Substitutions in a minibinder directed at the death domain of TNFRSF10A

The binder covered a largely helical surface on the death domain of human tumor necrosis factor receptor superfamily member 10A (TNFRSF10A), where a patch of aromatic and aliphatic side chains lay beside a more polar loop. Binding was never measured, and all structures and outcomes described here were computed.

Target sequence: MLFFDKFANIVPFDSWDQLMRQLDLTKNEIDVVRAGTAGPGDALYAMLMKWVNKTGRNASIHTLLDALERMEERHAREKIQDLL

Starting minibinder, 93 residues: SLSPRERAILAQESLVSAVANGGPIDAAAVKSLSRPQQRLGLLFARLAVRSKIRSLSEEEARRIIREKRDYVVEFAEENGLDSLAEDARDVFS

Computed backbone of the complex, before any changes:
Amino acid sequence: MLFFDKFANIVPFDSWDQLMRQLDLTKNEIDVVRAGTAGPGDALYAMLMKWVNKTGRNASIHTLLDALERMEERHAREKIQDLL
Amino acid sequence: SLSPRERAILAQESLVSAVANGGPIDAAAVKSLSRPQQRLGLLFARLAVRSKIRSLSEEEARRIIREKRDYVVEFAEENGLDSLAEDARDVFS
């Protein structure tokens, strides 16, 4: 399995906009990228490329890891709430 | 035939795999990528390394990250890729 496919499987489809907003993409930037892609896998990659192109050296490993951690914590909390 | 985007993704994944798993870096593949494409590849390699070292001590984890950084920097300098060396020092800091 390719690394980009593995990343797409880790991030739930309904969380991609939130992840990209945490990486400082605006809603308009996300919408434009999404409109220009053929499907979900292509969209996530294009959004990540948009992030790196926009922010240069500010596209850091720490920013990406923080965003992923926050997203994972929210999903764990939501799953617990669904059980209650 | 592969689209330019598909070729770029394959080259990026080649770089990610080489750095994360310790295989040879394909100079032609890396040179086909723009600087932002190279940086995304390095970020994914760093992410893959993090998942492998999560259970190790902080000291051992830093050693492995430094080793991966030095590996990419040496490759980049040997191939005249100053921007890649700069990005590797930043991403694997």
């Amino acid at each position: 399995m390719l690394f980009f496919d593995k990343f797409a499987n880790i991030v739930p489809f309904d969380s991609w906009d939130q992840l990209m907003r945490q990486l400082d993409l605006t809603k308009n930037e996300i919408d434009v990228v999404r409109a220009g892609t053929a499907g979900p896998g292509d969209a996530l990659y294009a959004m990540l490329m948009k992030w790196v192109n926009k922010t240069g050296r500010n596209a850091s490993i720490h920013t990406l890891l923080d965003a992923l951690e926050r997203m994972e914590e929210r999903h764990a909390r939501e799953k617990i709430q669904d059980l209650l | 035939s592969l689209s330019p985007r598909e070729r770029a993704i394959l080259a990026q994944e080649s770089l990610v795999s080489a750095v994360a798993n310790g295989g040879p870096i394909d100079a032609a593949a890396v040179k086909s990528l723009s600087r932002p494409q190279q940086r995304l590849g390095l970020l994914f390699a760093r992410l893959a390394v993090r998942s492998k070292i999560r259970s190790l001590s902080e000291e051992e984890a830093r050693r492995i990250i430094r080793e991966k950084r030095d590996y990419v920097v040496e490759f980049a300098e040997e191939n005249g890729l100053d921007s890649l060396a700069e990005d590797a020092r930043d991403v694997f800091s």

In the starting complex, binder helix 1 lay against target L2, F3, F4, D42 and Y45. Helix 3 crossed the nonpolar patch, which included target F7, L48, M49, V52 and I61, and reached the loop around target R57, where helix 5 added a salt bridge. Each candidate was made from the best design so far, termed the template, and compared with it. All substitutions were in the binder.

(1) What Q12→F + R46→Y did was reduce predicted binding sharply. In the template, Q12 rested against target F4 and Y45 and hydrogen-bonded to the latter, while binder R46 lay on target I61. The candidate could not be placed reliably, so its contacts were unknown. Phenylalanine cannot form the glutamine's hydrogen bond, which may have contributed, but the effects of the two substitutions could not be separated. Neither was kept.

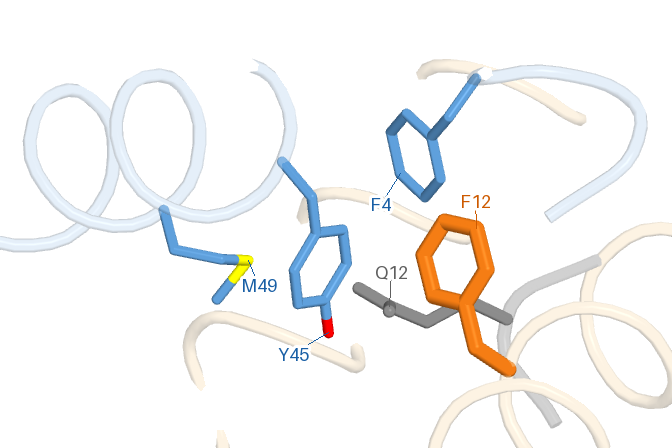
Q12→F beside target F4, Y45 and M49, with the old side chain in gray, the new one in orange and target residues in blue. Here and below, any dashes link polar atoms that lie close in one sampled model; the text follows the consensus of the predictions, so the two can differ.

(2) Between R46→Y + V91→M and the template, the advantage in predicted binding went to the template, which was retained. The binder adopted another pose, in which Y46 only grazed target V52 instead of lying on I61. Binder V91 had scarcely reached target I61, whereas M91 settled against target Y45 and M49. Methionine may have drawn helix 5 toward a patch formerly held by helices 1 and 3.

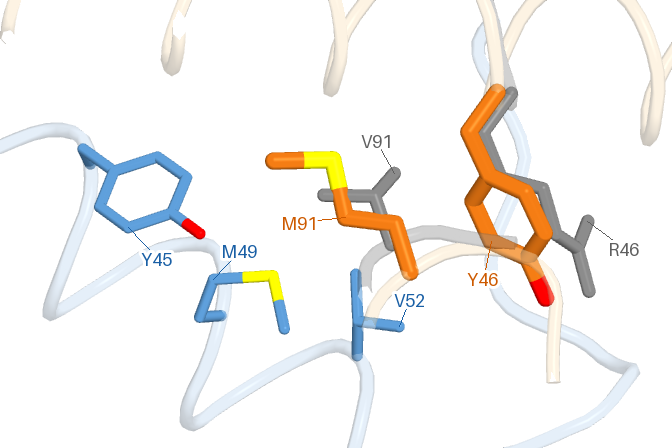
R46→Y + V91→M with target Y45, M49 and V52, the old binder superimposed on the new pose.

(3) With the template as reference, R5→Y + V16→W came out about equivalent in modelled binding. Binder R5 had lain against target D42 and Y45, hydrogen-bonding to the D42 backbone; in an altered pose, Y5 merely brushed target D5, A8 and N9. Binder W16 met target F3, as valine had. The contacts did not explain why losing the arginine's interactions cost so little. The template was unchanged.

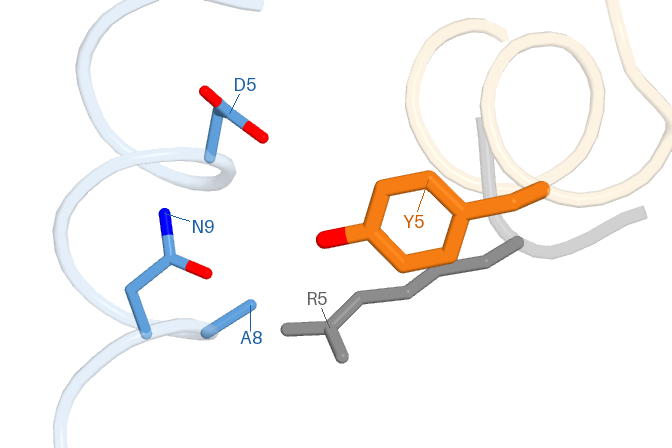
R5→Y with target D5, A8 and N9, the old binder superimposed on the new pose.

(4) The E86→D + D90→Y candidate was expected to bind less avidly than the template and was set aside. Binder E86 had formed a salt bridge with target R57, but the shorter D86 found no stable partner. Binder D90, previously at the fringe of R57, became a tyrosine lying on target Y45 and M49 in a different pose. As in candidate 2, a larger, less polar residue on helix 5 may have encouraged a poorer arrangement.

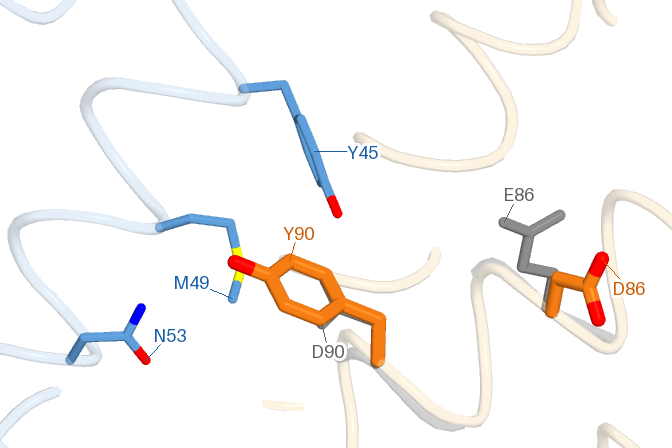
E86→D + D90→Y with target Y45, M49 and N53, the old binder overlaid on the new pose.

(5) The effect of E86→W + V91→I was to lower predicted binding, and the template stood. No dependable pose emerged. Tryptophan removed the charge that had paired with target R57, while isoleucine modestly enlarged a side chain that hardly reached target I61. Both candidates that altered E86 thus fared worse, consistent with a useful salt bridge, although each carried a second substitution.

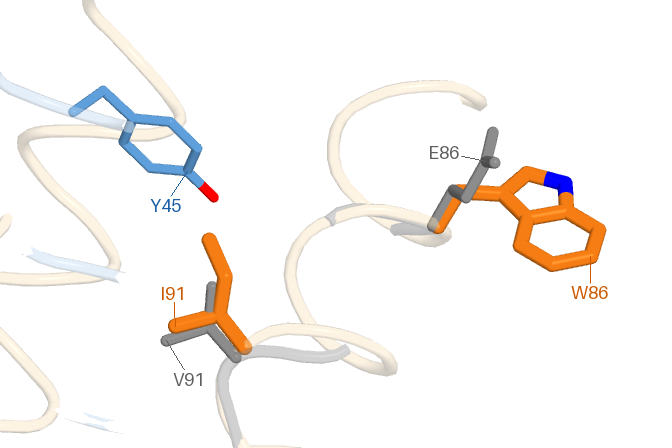
E86→W + V91→I with target Y45, the old binder overlaid on the new pose.

(6) R5→V + L43→D, set against the template, left the template far ahead in computed binding. The candidate had no trustworthy placement and was discarded. Binder L43 had nestled among target W51, S60 and I61, where aspartate would probably have to shed water without gaining a compensating charge. Valine was also unlikely to reproduce the reach of R5 to target D42 and Y45. Since candidate 3 had tolerated losing R5, position 43 was the likelier, though unproven, cause.

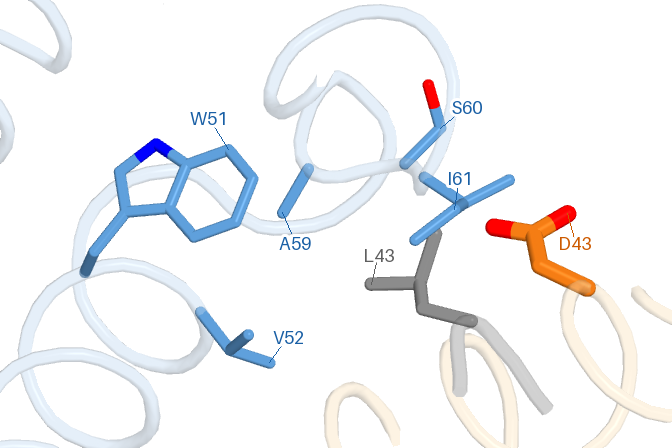
L43→D among target W51, V52, A59, S60 and I61.

(7) Relative to the template, R39→W + R50→H registered better predicted binding, and the candidate became the new template. Binder R39 had contacted target V52 and R57 and hydrogen-bonded to the backbone of G56, R57 and A59. W39 kept both packing partners but only the bond to A59. Binder H50 lay on target L65, as arginine had. Removing positive charges beside a target arginine and a leucine may have outweighed the lost hydrogen bonds, but neither substitution was tested alone.

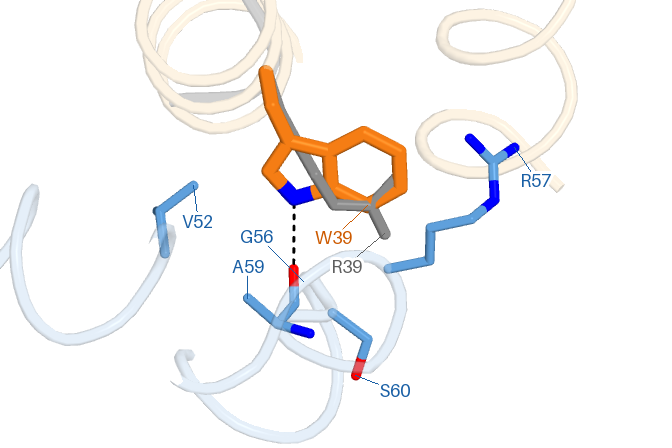
R39→W beside target V52, G56, R57, A59 and S60.

(8) The W39→R + R46→H candidate was predicted to bind about as well as the template and was not adopted. The pose changed: whereas W39 had sat by target V52, R57 and A59, the restored arginine formed a salt bridge with target D42 and leaned on Y45. Binder position 46 exchanged target I61 for a glancing contact with V52. The tie cautioned against attributing the preceding gain to tryptophan alone.

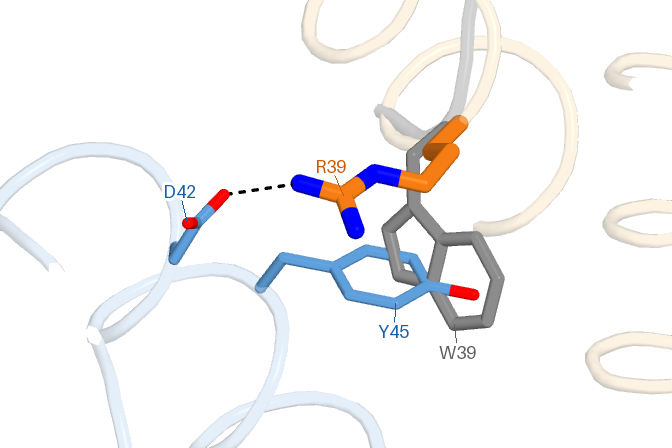
W39→R with target D42 and Y45, the old binder superimposed on the new pose.

(9) What I9→M + V16→M did was weaken modelled binding, so both were dropped. Binder M9 still met target Y45, but M16 only skimmed target M1, L2 and F3, where valine had sat against F3. Elsewhere, binder R5 lost its packing against target D42 and Y45, and binder E13 lost target L2. New contacts, including a hydrogen bond from E13 to the target M1 backbone, apparently did not compensate. Flexible methionines may have seated helix 1 less well than the branched residues.

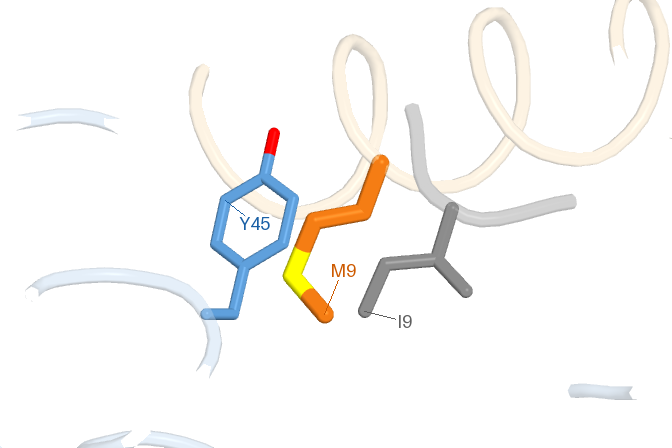
I9→M beside target Y45.

(10) The comparison of I9→F + E13→D with the template ended in a tie for predicted binding, and the template remained. In a different pose, binder position 9 moved from target Y45 to L2, F4 and D5. In the template, E13 touched target L2 and F3 and hydrogen-bonded to the backbone of F3 and F4, whereas D13 only just reached target M1. The new aromatic packing may have offset these losses.

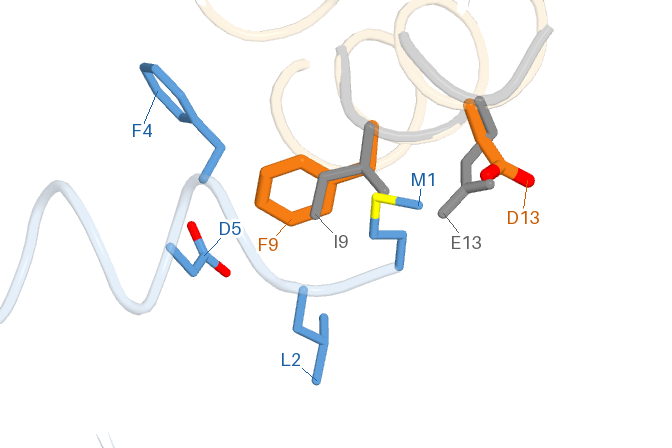
I9→F + E13→D with target M1, L2, F4 and D5, the old binder overlaid on the new pose.

(11) Judged against the template, F44→M + A48→I came out far worse in computed binding and was rejected. Binder F44 had spanned target F3, F4, F7 and L48, but M44 reached only F3 and F4. Binder I48 met target F3, as alanine had. Despite small gains elsewhere, binder E13 lost its hydrogen bond to target F4, and binder E86 its packing against target R57. Methionine probably filled the nonpolar patch less completely, and isoleucine may have crowded a site suited to a small residue.

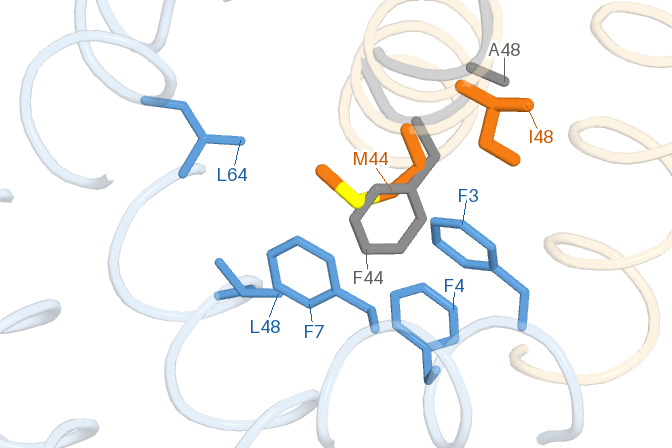
F44→M + A48→I with target F3, F4, F7, L48 and L64.

(12) The E13→D + L40→E candidate was expected to bind far less avidly than the template and was not carried forward. It yielded no reliable pose. Binder L40 had been surrounded by target Y45, L48, M49 and V52, a hydrophobic setting ill suited to a carboxylate. Shortening E13 could have disturbed its bonds to the target backbone, but candidate 10 had tolerated that substitution, which pointed to the charge at position 40 as the more probable cause.

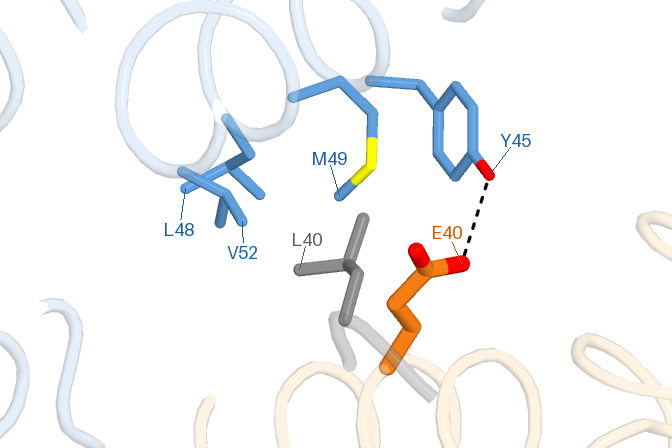
L40→E among target Y45, L48, M49 and V52.

(13) Between P36→S + Q37→E and the template, a large advantage in predicted binding went to the candidate, which became the template. Binder P36 had made only marginal contact with target M49, V52 and N53, whereas S36 hydrogen-bonded to N53. Binder E37 rested on target M49, as glutamine had, and binder F44 lost contact with target F7. The new hydrogen bond offered a plausible explanation, although the contacts hardly accounted for the size of the gain and the glutamate may have shared in it.

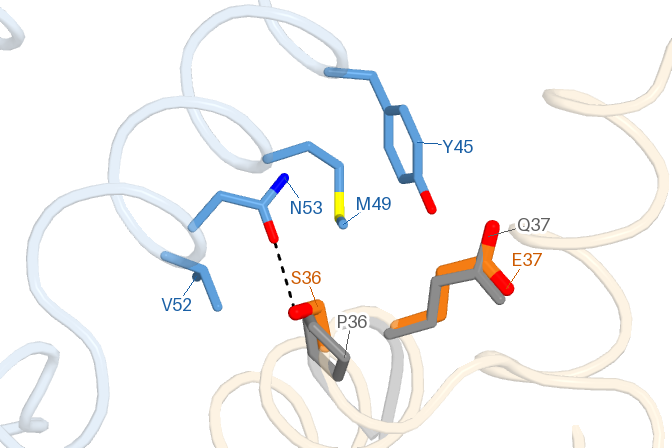
P36→S + Q37→E with target Y45, M49, V52 and N53.

(14) With this template as reference, I9→L + R46→A proved roughly equivalent in modelled binding and was not retained. Binder L9 met target F4 and Y45, as I9 did in this template, and A46 still touched target I61. Binder L47 gained contact with target L65, while binder R5 lost its salt bridge to target D42 and binder L10 parted from target L2. The long side chain at position 46 therefore seemed dispensable in this setting.

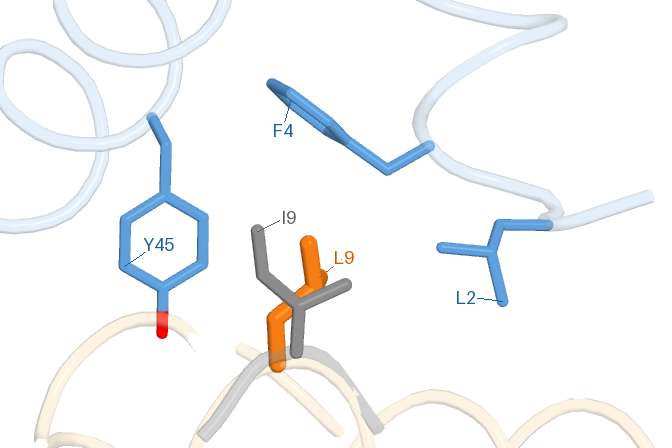
I9→L beside target L2, F4 and Y45.

(15) The I9→L + E13→D candidate was predicted to bind slightly more avidly than the template and replaced it. Leucine again preserved the contacts with target F4 and Y45. Binder D13 gave up the glutamate's packing against target F3 but kept the contact with L2 and the hydrogen bond to the F3 backbone. The shorter acid evidently sufficed in this pose, although the contacts did not reveal the source of the small gain.

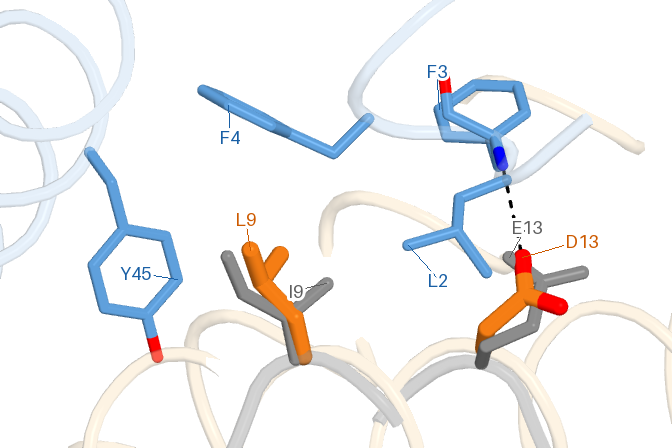
I9→L + E13→D with target L2, F3, F4 and Y45.

Candidate 15 was the best design overall, carrying I9→L + E13→D + P36→S + Q37→E + R39→W + R50→H. Its interface was modelled with confidence, and its predicted binding was far better than that of the starting design.

Final sequence: SLSPRERALLAQDSLVSAVANGGPIDAAAVKSLSRSEQWLGLLFARLAVHSKIRSLSEEEARRIIREKRDYVVEFAEENGLDSLAEDARDVFS

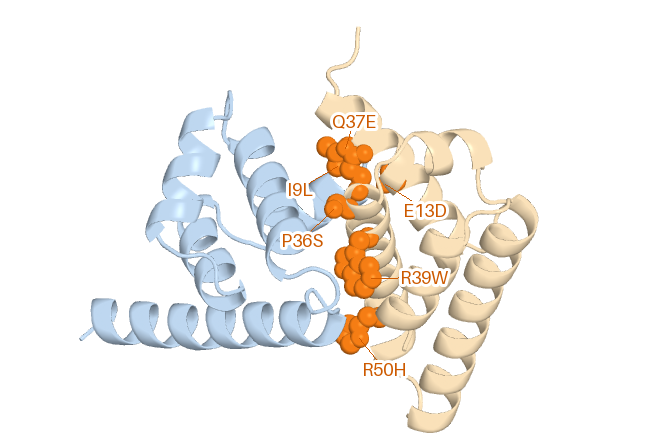
The final complex, with the target in pale blue, the binder in pale orange and side chains that differ from the start as orange spheres.

Taken together, the predictions favored a hydrophobic core on binder helix 3: leucine at 40 against target Y45, L48, M49 and V52, leucine at 43 against W51 and I61, and phenylalanine at 44 against F3, F4 and L48, supported by binder L47 and a small A48. Around this core they favored two pairs of binder residues, each introduced together. S36 and E37 supplied a hydrogen bond to target N53 and packing against M49, while W39 and H50 replaced arginines near target R57 and L65.

On helix 1, the preferred design had branched aliphatic residues at 9 and 16, glutamine at 12 bonded to target Y45, and an acid at 13 bonded to the target F3 backbone. Complementary charges flanked the site, with binder R5 paired to target D42 and binder E86, D87 and D90 to target R57, although R5, like binder R46, could be replaced in some combinations. As far as paired substitutions could show, the predictions favored avoiding acids at 40 and 43, methionine at 44 together with added bulk at 48, loss of the polar partners at 12 and 86, and larger nonpolar or aromatic residues on helix 5.